Side-chain replacements in a nanobody against phosphoribosyl-ATP pyrophosphohydrolase

The target, phosphoribosyl-ATP pyrophosphohydrolase: MKLSTLDQPLFDHLYSDIREFRSTFDLDIENPASLDAQADALHTSLAVEEMTELAEADSLVEQADAIVDSVYVLMGRLVHLGDKKIDDNIGISYLIDILLQMSERLGFSFIDCWNEVHSSNMSKVCRSQQQYDETEAFYAKQGVVLMASTKGDYIIAKCAQDVDVDGKLIRTGKVLKSVYYRPADLVKLVIR

The starting binder, a nanobody of 126 residues: EVQLLESGGGEVQPGGSLRLSCAASGFLSSSNIMSWYRQAPGKQREWVSTILWFGFTLYAESVKGRFTISRDNAKNTLYLQMSSLRAEDTAVYYCAAGRYSLGGPSPYSEAAYDYWGQGTLVTVKP

In silico complex, binder last:
């Protein structure tokens, strides 16, 4: 196995982040029995789509987005399977290593962009009762009643009952973003 | 405003076929996935089928091989071709549109969908 950039410590960082994400949003983790033919095809189709977007990218920011998203999808399959070691799926590890080498050649830090995207994704949910209470108060002003769903240390705000807000029907069970949500900003990381 | 309007529901004999349509109007640029859900009287809503923006399709096990989801991007219309219908397929069928991203809910989770139609009733006679 001849990897140049990907090592076990970096792999562990990526794996841990994707495991955290998937657990928080009720996606399958470490359960190869649940990777049936449809789930397998979905994982593959998402990877092909992200790599197609990389091939079509016209700017450094779009290239960084597509590289991070491609690794996100590839790690998603590994976490679904429970492939915790860098050599458990050598083929996917080589694909990830090539994507990391592309980021080096393009001159941006893959790990800084990855951390920005992951932090943004995890900011969609509340990290404390106080964040949930503030999010609940924000939506209450719009007439939206919340219910909480707890996942480890996270609290996921969900719409508790169907409500019409300015012509938009918000259904019971819709996940609503924390008021602490911050979108990812890769511009500052790739353009100096 | 985004509006989703289902049509094509009705009564059908067991083994029959129906084609549901969902016309989308208004601004859908933030939505990249569309689905069909159904709800029988006294039951929870259940996911039926999803189509992703690049044409990939997903089906609930109970309808796989009998139902076909498709999308006409030029008409901004979602379809559900239903065949070999059974009494247990009787339900109100809902069209839904939402945004799937790698940092968000599964495309067959209701949490992924922002817009819903009023529904169209399908009745399969006993």
């Amino acid at each position: 196995m001849k990897l140049s950039t990907l090592d076990q410590p970096l792999f562990d960082h990526l794996y841990s982040d994707i495991r955290e994400f998937r657990s928080t949003f009720d996606l399958d983790i470490e359960n190869p029995a649940s990777l049936d033919a449809q789930a397998d095809a979905l994982h593959t189709s998402l990877a092909v789509e992200e790599m197609t977007e990389l091939a079509e990218a016209d700017s450094l920011v779009e290239q960084a987005d597509a590289i991070v998203d491609s690794v996100y999808v590839l790690m998603g399959r590994l976490v679904h399977l429970g492939d915790k070691k860098i050599d458990d799926n050598i083929g996917i590890s080589y694909l990830i290593d090539i994507l990391l080498q592309m980021s080096e050649r393009l001159g941006f830090s893959f790990i800084d962009c990855w951390n920005e995207v992951h932090s943004s994704n995890m900011s969609k949910v509340c990290r404390s009762q106080q964040q949930y209470d503030e999010t609940e108060a924000f939506y209450a002003k719009q007439g939206v009643v919340l219910m909480a769903s707890t996942k480890g240390d996270y609290i996921i705000a969900k719409c508790a009952q169907d409500v019409d807000v300015d012509g938009k029907l918000i259904r019971t069970g819709k996940v609503l973003k924390s008021v602490y949500y911050r979108p990812a900003d890769l511009v500052k990381l790739v353009i100096r | 405003e985004v509006q989703l309007l289902e049509s094509g529901g009705g009564e059908v004999q067991p083994g029959g076929s129906l084609r549901l349509s969902c016309a989308a109007s208004g601004f859908l640029s933030s939505s990249n996935i569309m689905s069909w859900y159904r709800q029988a009287p006294g039951k929870q809503r259940e996911w039926v089928s999803t189509i992703l923006w690049f044409g990939f399709t997903l089906y609930a096990e109970s309808v796989k091989g009998r139902f076909t989801i498709s999308r006409d991007n030029a008409k901004n219309t979602l379809y559900l071709q239903m065949s070999s219908l059974r009494a247990e397929d009787t339900a109100v069928y809902y069209c839904a549109a939402g945004r799937y991203s790698l940092g968000g809910p599964s495309p067959y989770s209701e949490a992924a969908y922002d817009y819903w139609g009023q529904g169209t009733l399908v009745t399969v006679k006993p």

The site is largely helical. On the target, Ala41, Leu42, Ser45 and Leu46 form a mostly nonpolar patch between Gln38 and Glu49, while Asp69, Tyr72, Val73, Phe21, Phe25 and Leu27 offer further surface. Target Lys124, Lys168, Arg171 and Lys174 supply positive charge.

All structures and binding outcomes here come from computation, not measurement. Residues are numbered sequentially along each chain, not by an antibody scheme. Each design modifies the baseline, the best binder so far, and is compared with it.

The first design puts phenylalanine in place of Tyr59, in the binder's CDR2 loop. The predicted consequence is preserved binding. Both residues hydrogen-bond to target Gln38 through the backbone, which probably makes the hydroxyl dispensable. A tie leaves the baseline unchanged.

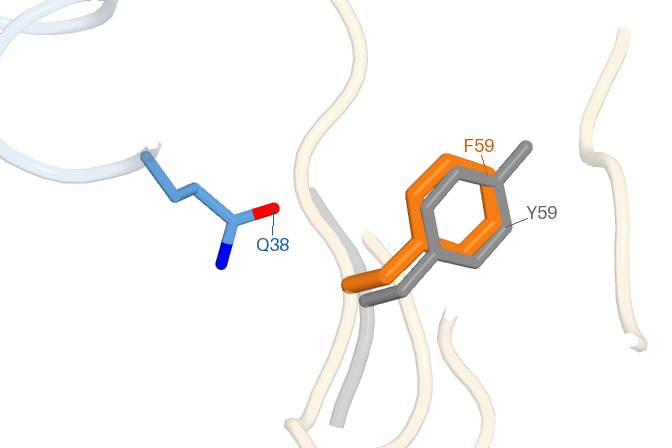
Phenylalanine (new, orange) in place of binder Tyr59 (old, gray), with target Gln38 (blue). Here and below, any dashes link polar atoms that lie close in one sampled model; some don't hold up in repeat predictions, and the text doesn't count them.

Aspartate in place of Tyr115, in CDR3, leaves the binder's modelled hold as it was. The ring rests against target Lys168, whereas aspartate hardly reaches it and forms no salt bridge. That packing appears to matter little, though Tyr115 stays.

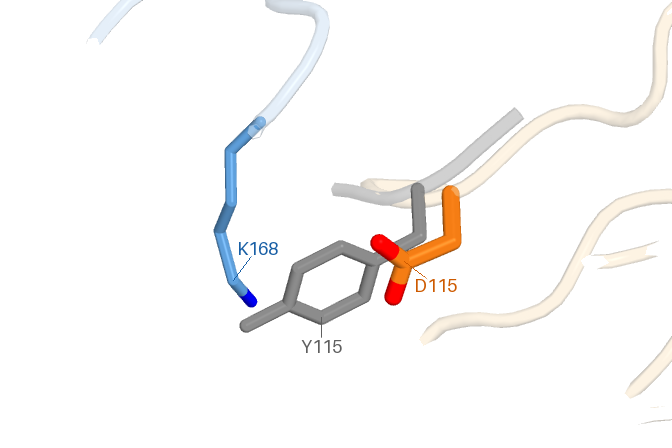
Aspartate in place of binder Tyr115, with target Lys168.

With lysine in place of Leu52, in CDR2, the nanobody is predicted to bind far less strongly than the baseline. Leucine only grazes target Leu42 and Leu46, yet the variant cannot be placed reliably on the target. The leucine's shape may support the loop beside this nonpolar patch, and it is retained.

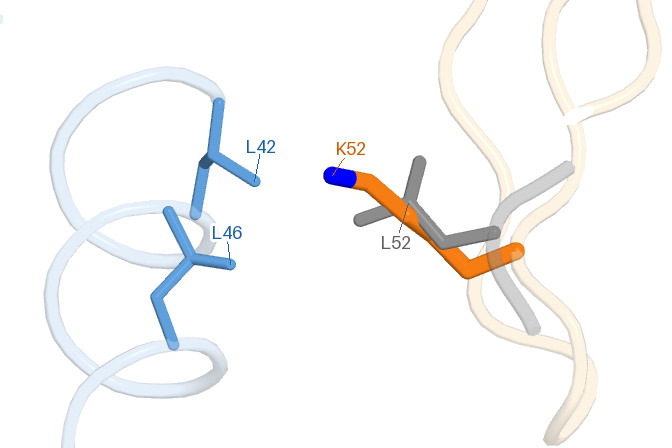
Lysine in place of binder Leu52, laid onto the baseline pose, with target Leu42 and Leu46.

Asparagine in place of Tyr113, in CDR3, yields a binder expected to grip more firmly. Both residues make only marginal contact with target Lys174, so the contacts do not explain the gain. This design becomes the baseline.

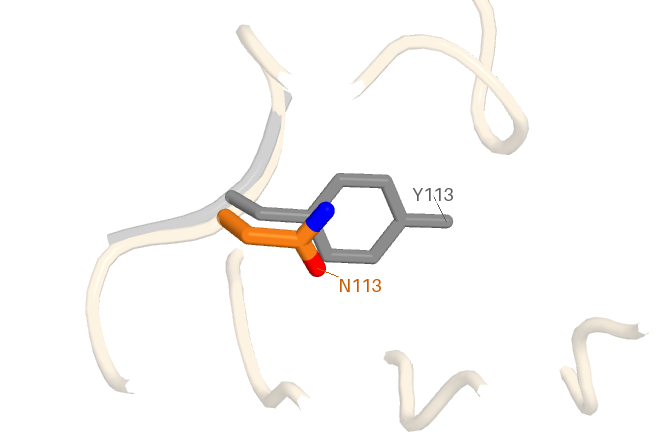
Asparagine in place of binder Tyr113, with no target residue near enough to draw.

The next design has tyrosine in place of Leu102, in CDR3. The computed result is weaker binding. Leucine fits against target Asp69, Tyr72 and Val73, and tyrosine keeps only the last two. Contacts form elsewhere, but binder Phe54 loses target Leu46 and binder Ala111 loses its hydrogen bond to target Lys174. The ring may be too bulky for this spot, and leucine stays.

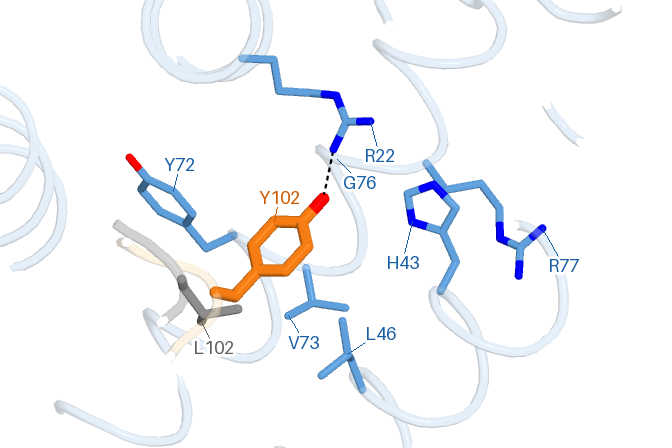
Tyrosine in place of binder Leu102, with target residues including Leu46, Tyr72 and Val73.

Valine in place of binder Leu52 leaves the predicted hold far looser. Leucine's slight contact with target Leu42 gives way to a complex with no dependable arrangement. Since valine and lysine both fare badly, nonpolar character alone seems insufficient, and leucine's length and branching probably matter. The baseline stands.

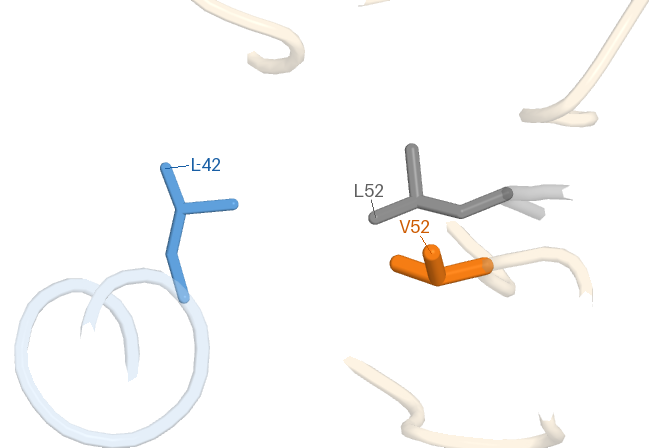
Valine in place of binder Leu52, with target Leu42.

A design with asparagine in place of Tyr59, in CDR2, and lysine in place of Asp114, in CDR3, is predicted to bind far less strongly. In the baseline, the Tyr59 backbone bonds to target Gln38, and Asp114 forms salt bridges with target Lys168 and Lys174. The variant has no convincing pose and is dropped. Charge repulsion is a plausible cause, but the two replacements cannot be separated.

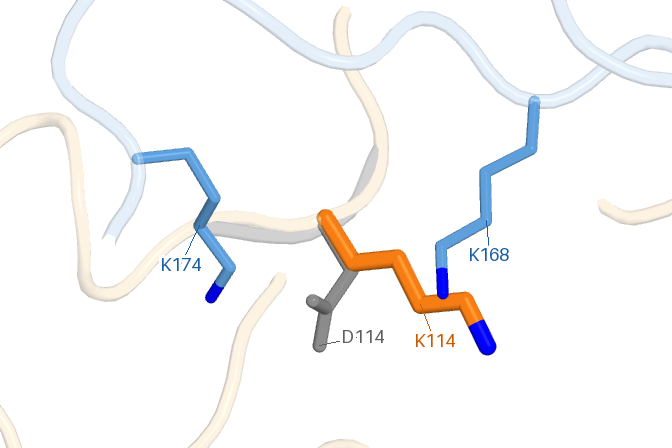
Lysine in place of binder Asp114, laid onto the baseline pose, with target Lys168 and Lys174.

Glutamate in place of Phe54 and histidine in place of Phe56, both in CDR2, yield a far weaker modelled grip. Phe54 covers target Ser45, Leu46 and Glu49, and Phe56 covers Ala41, Leu42 and Ser45. Without them the binder's placement is uncertain. Polar groups probably suit this patch poorly, and glutamate could repel Glu49, although neither replacement is tested alone. Both phenylalanines remain.

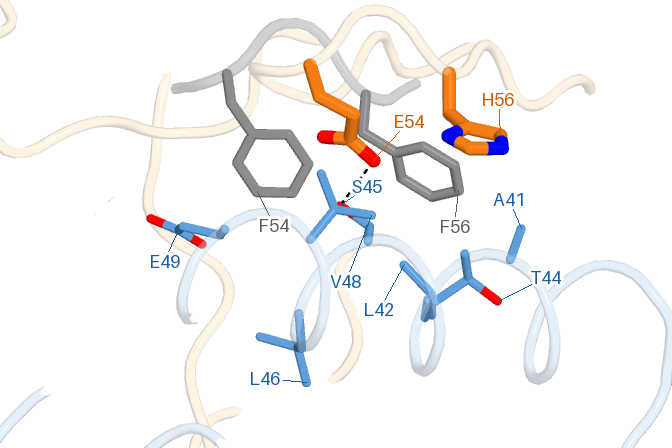
Glutamate and histidine in place of binder Phe54 and Phe56, with target residues including Leu42, Ser45, Leu46 and Glu49.

For aspartate in place of Ser101, in CDR3, the predicted consequence is essentially unchanged binding. A hydrogen bond to target Lys124 becomes a salt bridge. The cost of stripping water from the charges may offset their attraction, and serine is kept.

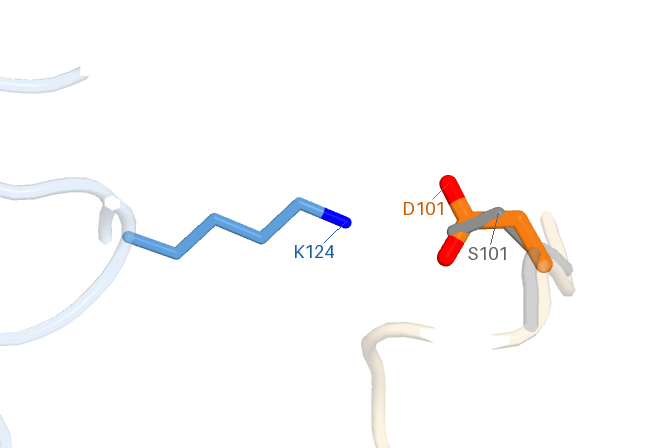
Aspartate in place of binder Ser101, with target Lys124.

Aspartate in place of Gly104, also in CDR3, loosens the computed hold. Glycine skims target Phe21, Phe25, Leu27 and Lys124, while aspartate finds no lasting partner. Despite gains farther along the loop, binder Tyr100, Ser101 and Leu102 lose contact with target Leu46, Lys124 and Asp69, respectively. The loop may need the small size or flexibility of glycine, which stays.

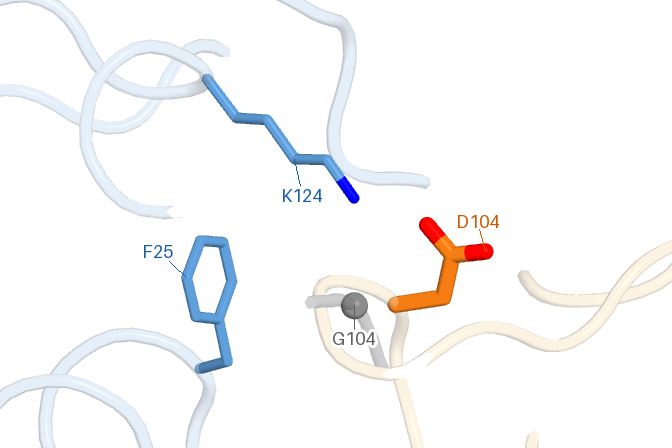
Aspartate in place of binder Gly104, with target Phe25 and Lys124.

With glutamate in place of Tyr100 and asparagine in place of Asp114, both in CDR3, the nanobody is expected to bind far less strongly. In the baseline, Tyr100 lies against target Leu46 and Asp114 pairs with target Lys168 and Lys174. No trustworthy pose emerges, and the design is set aside. Adding charge beside a leucine, removing it beside the lysines, or both could be responsible.

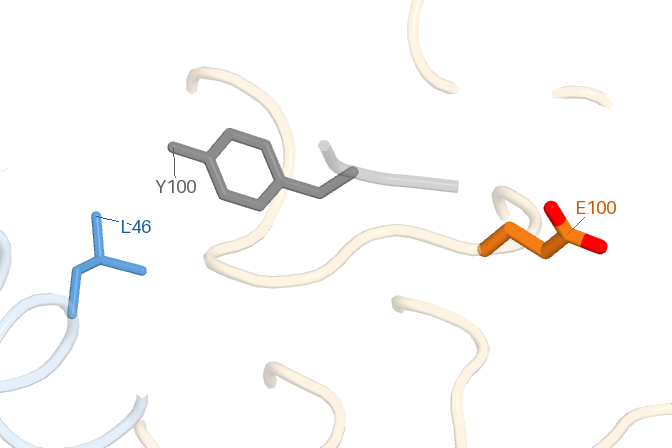
Glutamate in place of binder Tyr100, laid onto the baseline pose, with target Leu46.

Tyrosine in place of Ala111, in CDR3, yields a binder predicted to grip about as firmly as the baseline. It keeps the backbone hydrogen bond to target Lys174, lies against Gly173 and Lys174, and bonds to the backbone of Thr172. Binder Ser101, however, loses its bond to target Lys124, perhaps cancelling the benefit. Alanine remains.

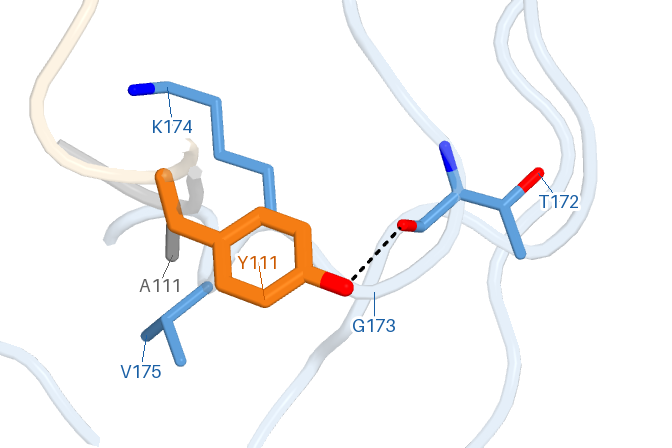
Tyrosine in place of binder Ala111, with target Thr172, Gly173, Lys174 and Val175.

Another design puts serine in place of Asn32, in CDR1. The modelled consequence is stronger binding. Neither residue touches the target consistently, so the contacts offer no explanation. Ser32 joins Asn113 in the baseline.

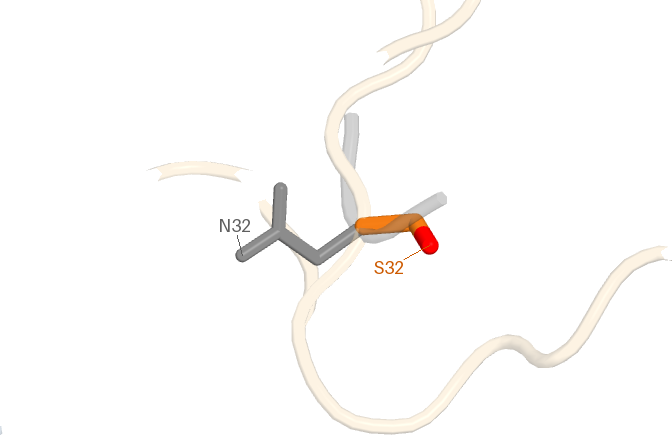
Serine in place of binder Asn32, with no target residue near enough to draw.

Glutamate in place of Gly103, in CDR3, leaves the predicted hold looser. Glycine's backbone hydrogen bond to target Lys124 is exchanged for a salt bridge and packing against Phe21, Phe25 and Lys124. The binder also shifts, and its Trp53 loses both packing and a hydrogen bond with target Glu49. Making room for the side chain apparently costs more than it returns, and glycine is retained.

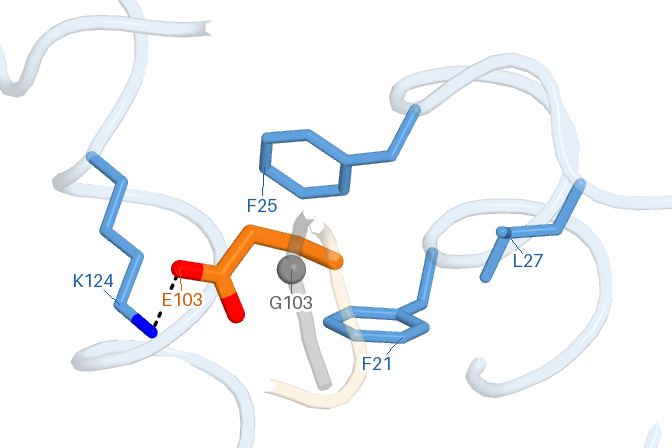
Glutamate in place of binder Gly103, with the baseline laid onto the new pose beside target Phe21, Phe25, Leu27 and Lys124.

The design with arginine in place of binder Ala111 is computed to bind far less strongly. Arginine lies against target Gly173 and Lys174 but lacks the backbone hydrogen bond, and binder Phe54 and Leu102 lose target Leu46 and Glu50, respectively. Because tyrosine is tolerated here, positive charge near Lys174 is a likelier cause than bulk. The baseline is unchanged.

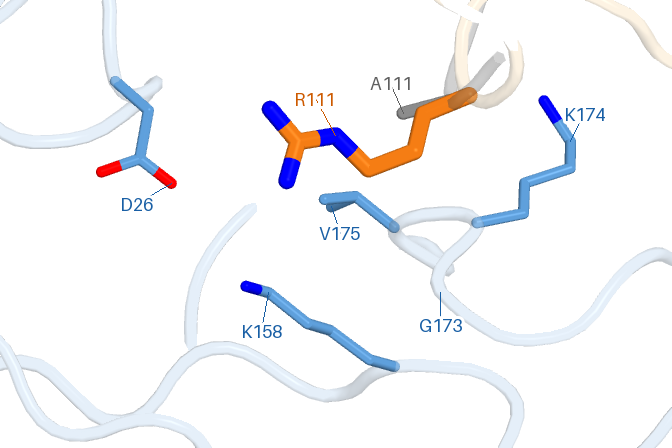
Arginine in place of binder Ala111, with target residues including Gly173, Lys174 and Val175.

Asparagine in place of Ser32, in CDR1, together with proline in place of Ser106, in CDR3, yields a firmer predicted grip. Position 32 still has no regular partner, but proline settles against target Leu27, which serine only brushes. Binder Ala111 gains target Val175, while binder Pro107 loses target Leu42. With Asn32 restored, proline is the sole difference from the earlier baseline that Ser32 improved on, so the gain can be assigned to it. It may both add nonpolar contact and stiffen the loop. This design becomes the baseline.

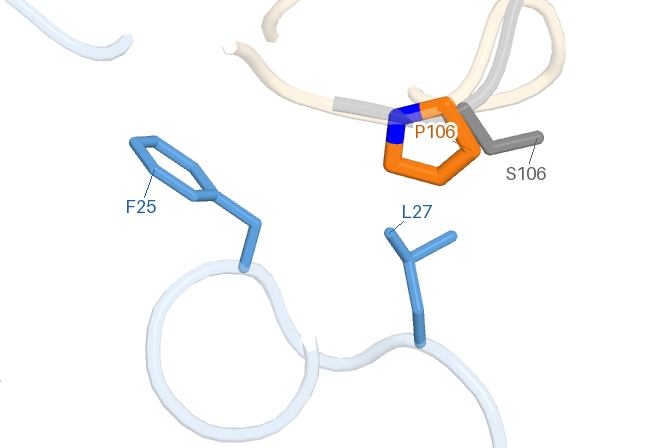
Proline in place of binder Ser106, with target Phe25 and Leu27.

Next come leucine in place of Phe54 and valine in place of Leu58, both in CDR2. The predicted consequence is greatly weakened binding. In the baseline, Phe54 spans target Ser45, Leu46 and Glu49, and Leu58 meets Gln38 and Leu42. The variant has no well-defined pose and is discarded. Smaller side chains may fall short of the helix, though the share of each is unknown.

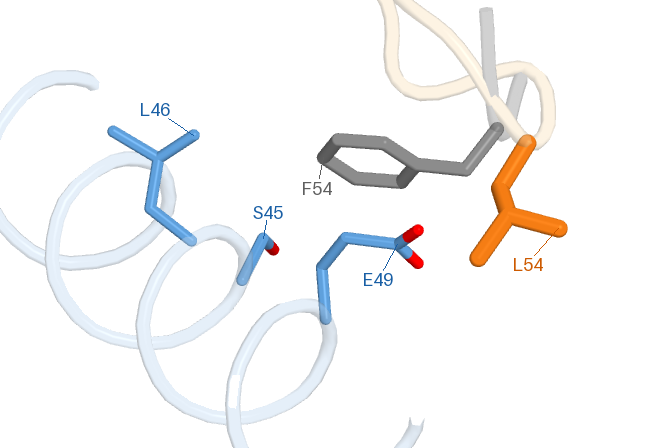
Leucine in place of binder Phe54, laid onto the baseline pose, with target Ser45, Leu46 and Glu49.

Glutamate in place of binder Gly103, now alongside Pro106, loosens the modelled hold. The backbone bond again gives way to a salt bridge with target Lys124 and packing against Phe21 and Phe25. The binder moves, parting its Phe56 from target Leu42 and its Leu58 from target Gln38. A shift in both backgrounds suggests there is little room here, and glycine stays.

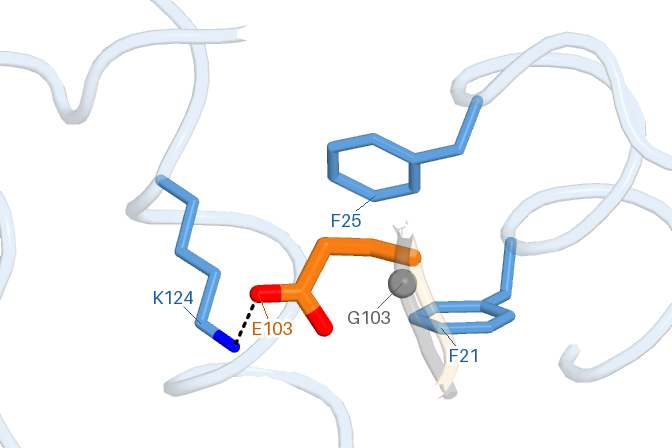
Glutamate in place of binder Gly103, with the Pro106 baseline laid onto the new pose beside target Phe21, Phe25 and Lys124.

The best design overall differs from the start by asparagine in place of Tyr113 and proline in place of Ser106. It is predicted to bind far more strongly than the start, with moderate confidence in the modelled interface.

Its sequence: EVQLLESGGGEVQPGGSLRLSCAASGFLSSSNIMSWYRQAPGKQREWVSTILWFGFTLYAESVKGRFTISRDNAKNTLYLQMSSLRAEDTAVYYCAAGRYSLGGPPPYSEAANDYWGQGTLVTVKP

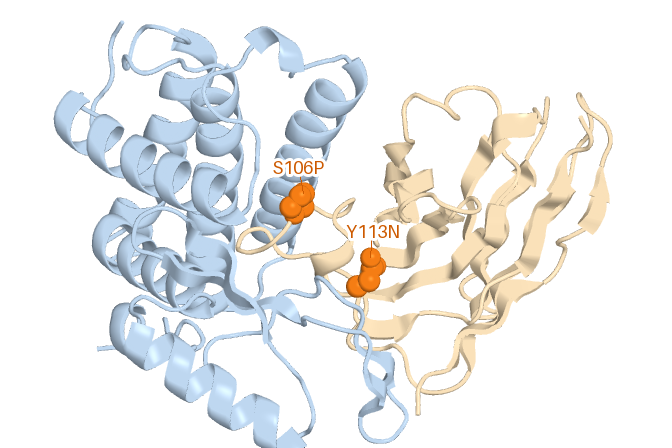
The final complex, with the target pale blue, the binder pale orange, and the side chains of binder Asn113 and Pro106 as orange spheres.

Against this target, the predictions favor large nonpolar side chains in CDR2: Phe54, Phe56 and Leu58 along the helix bearing target Leu42 and Leu46, with binder Leu52 beside them and Trp53 reaching target Glu49. In CDR3 they favor leucine at 102, glycines at 103 and 104, proline at 106 against target Leu27, asparagine at 113, and an acidic residue at 114 near the target's lysines. The evidence for binder positions 54, 56, 58 and 114 comes only from paired replacements, while 59, 101 and 115 each tolerate the single replacement tried.

The predictions disfavor replacing binder Leu52, shrinking the CDR2 face or making it polar, crowding positions 102 to 104, and bringing positive charge near target Lys174. An added salt bridge is not enough in itself, especially when it displaces the packing that carries the rest of the interface.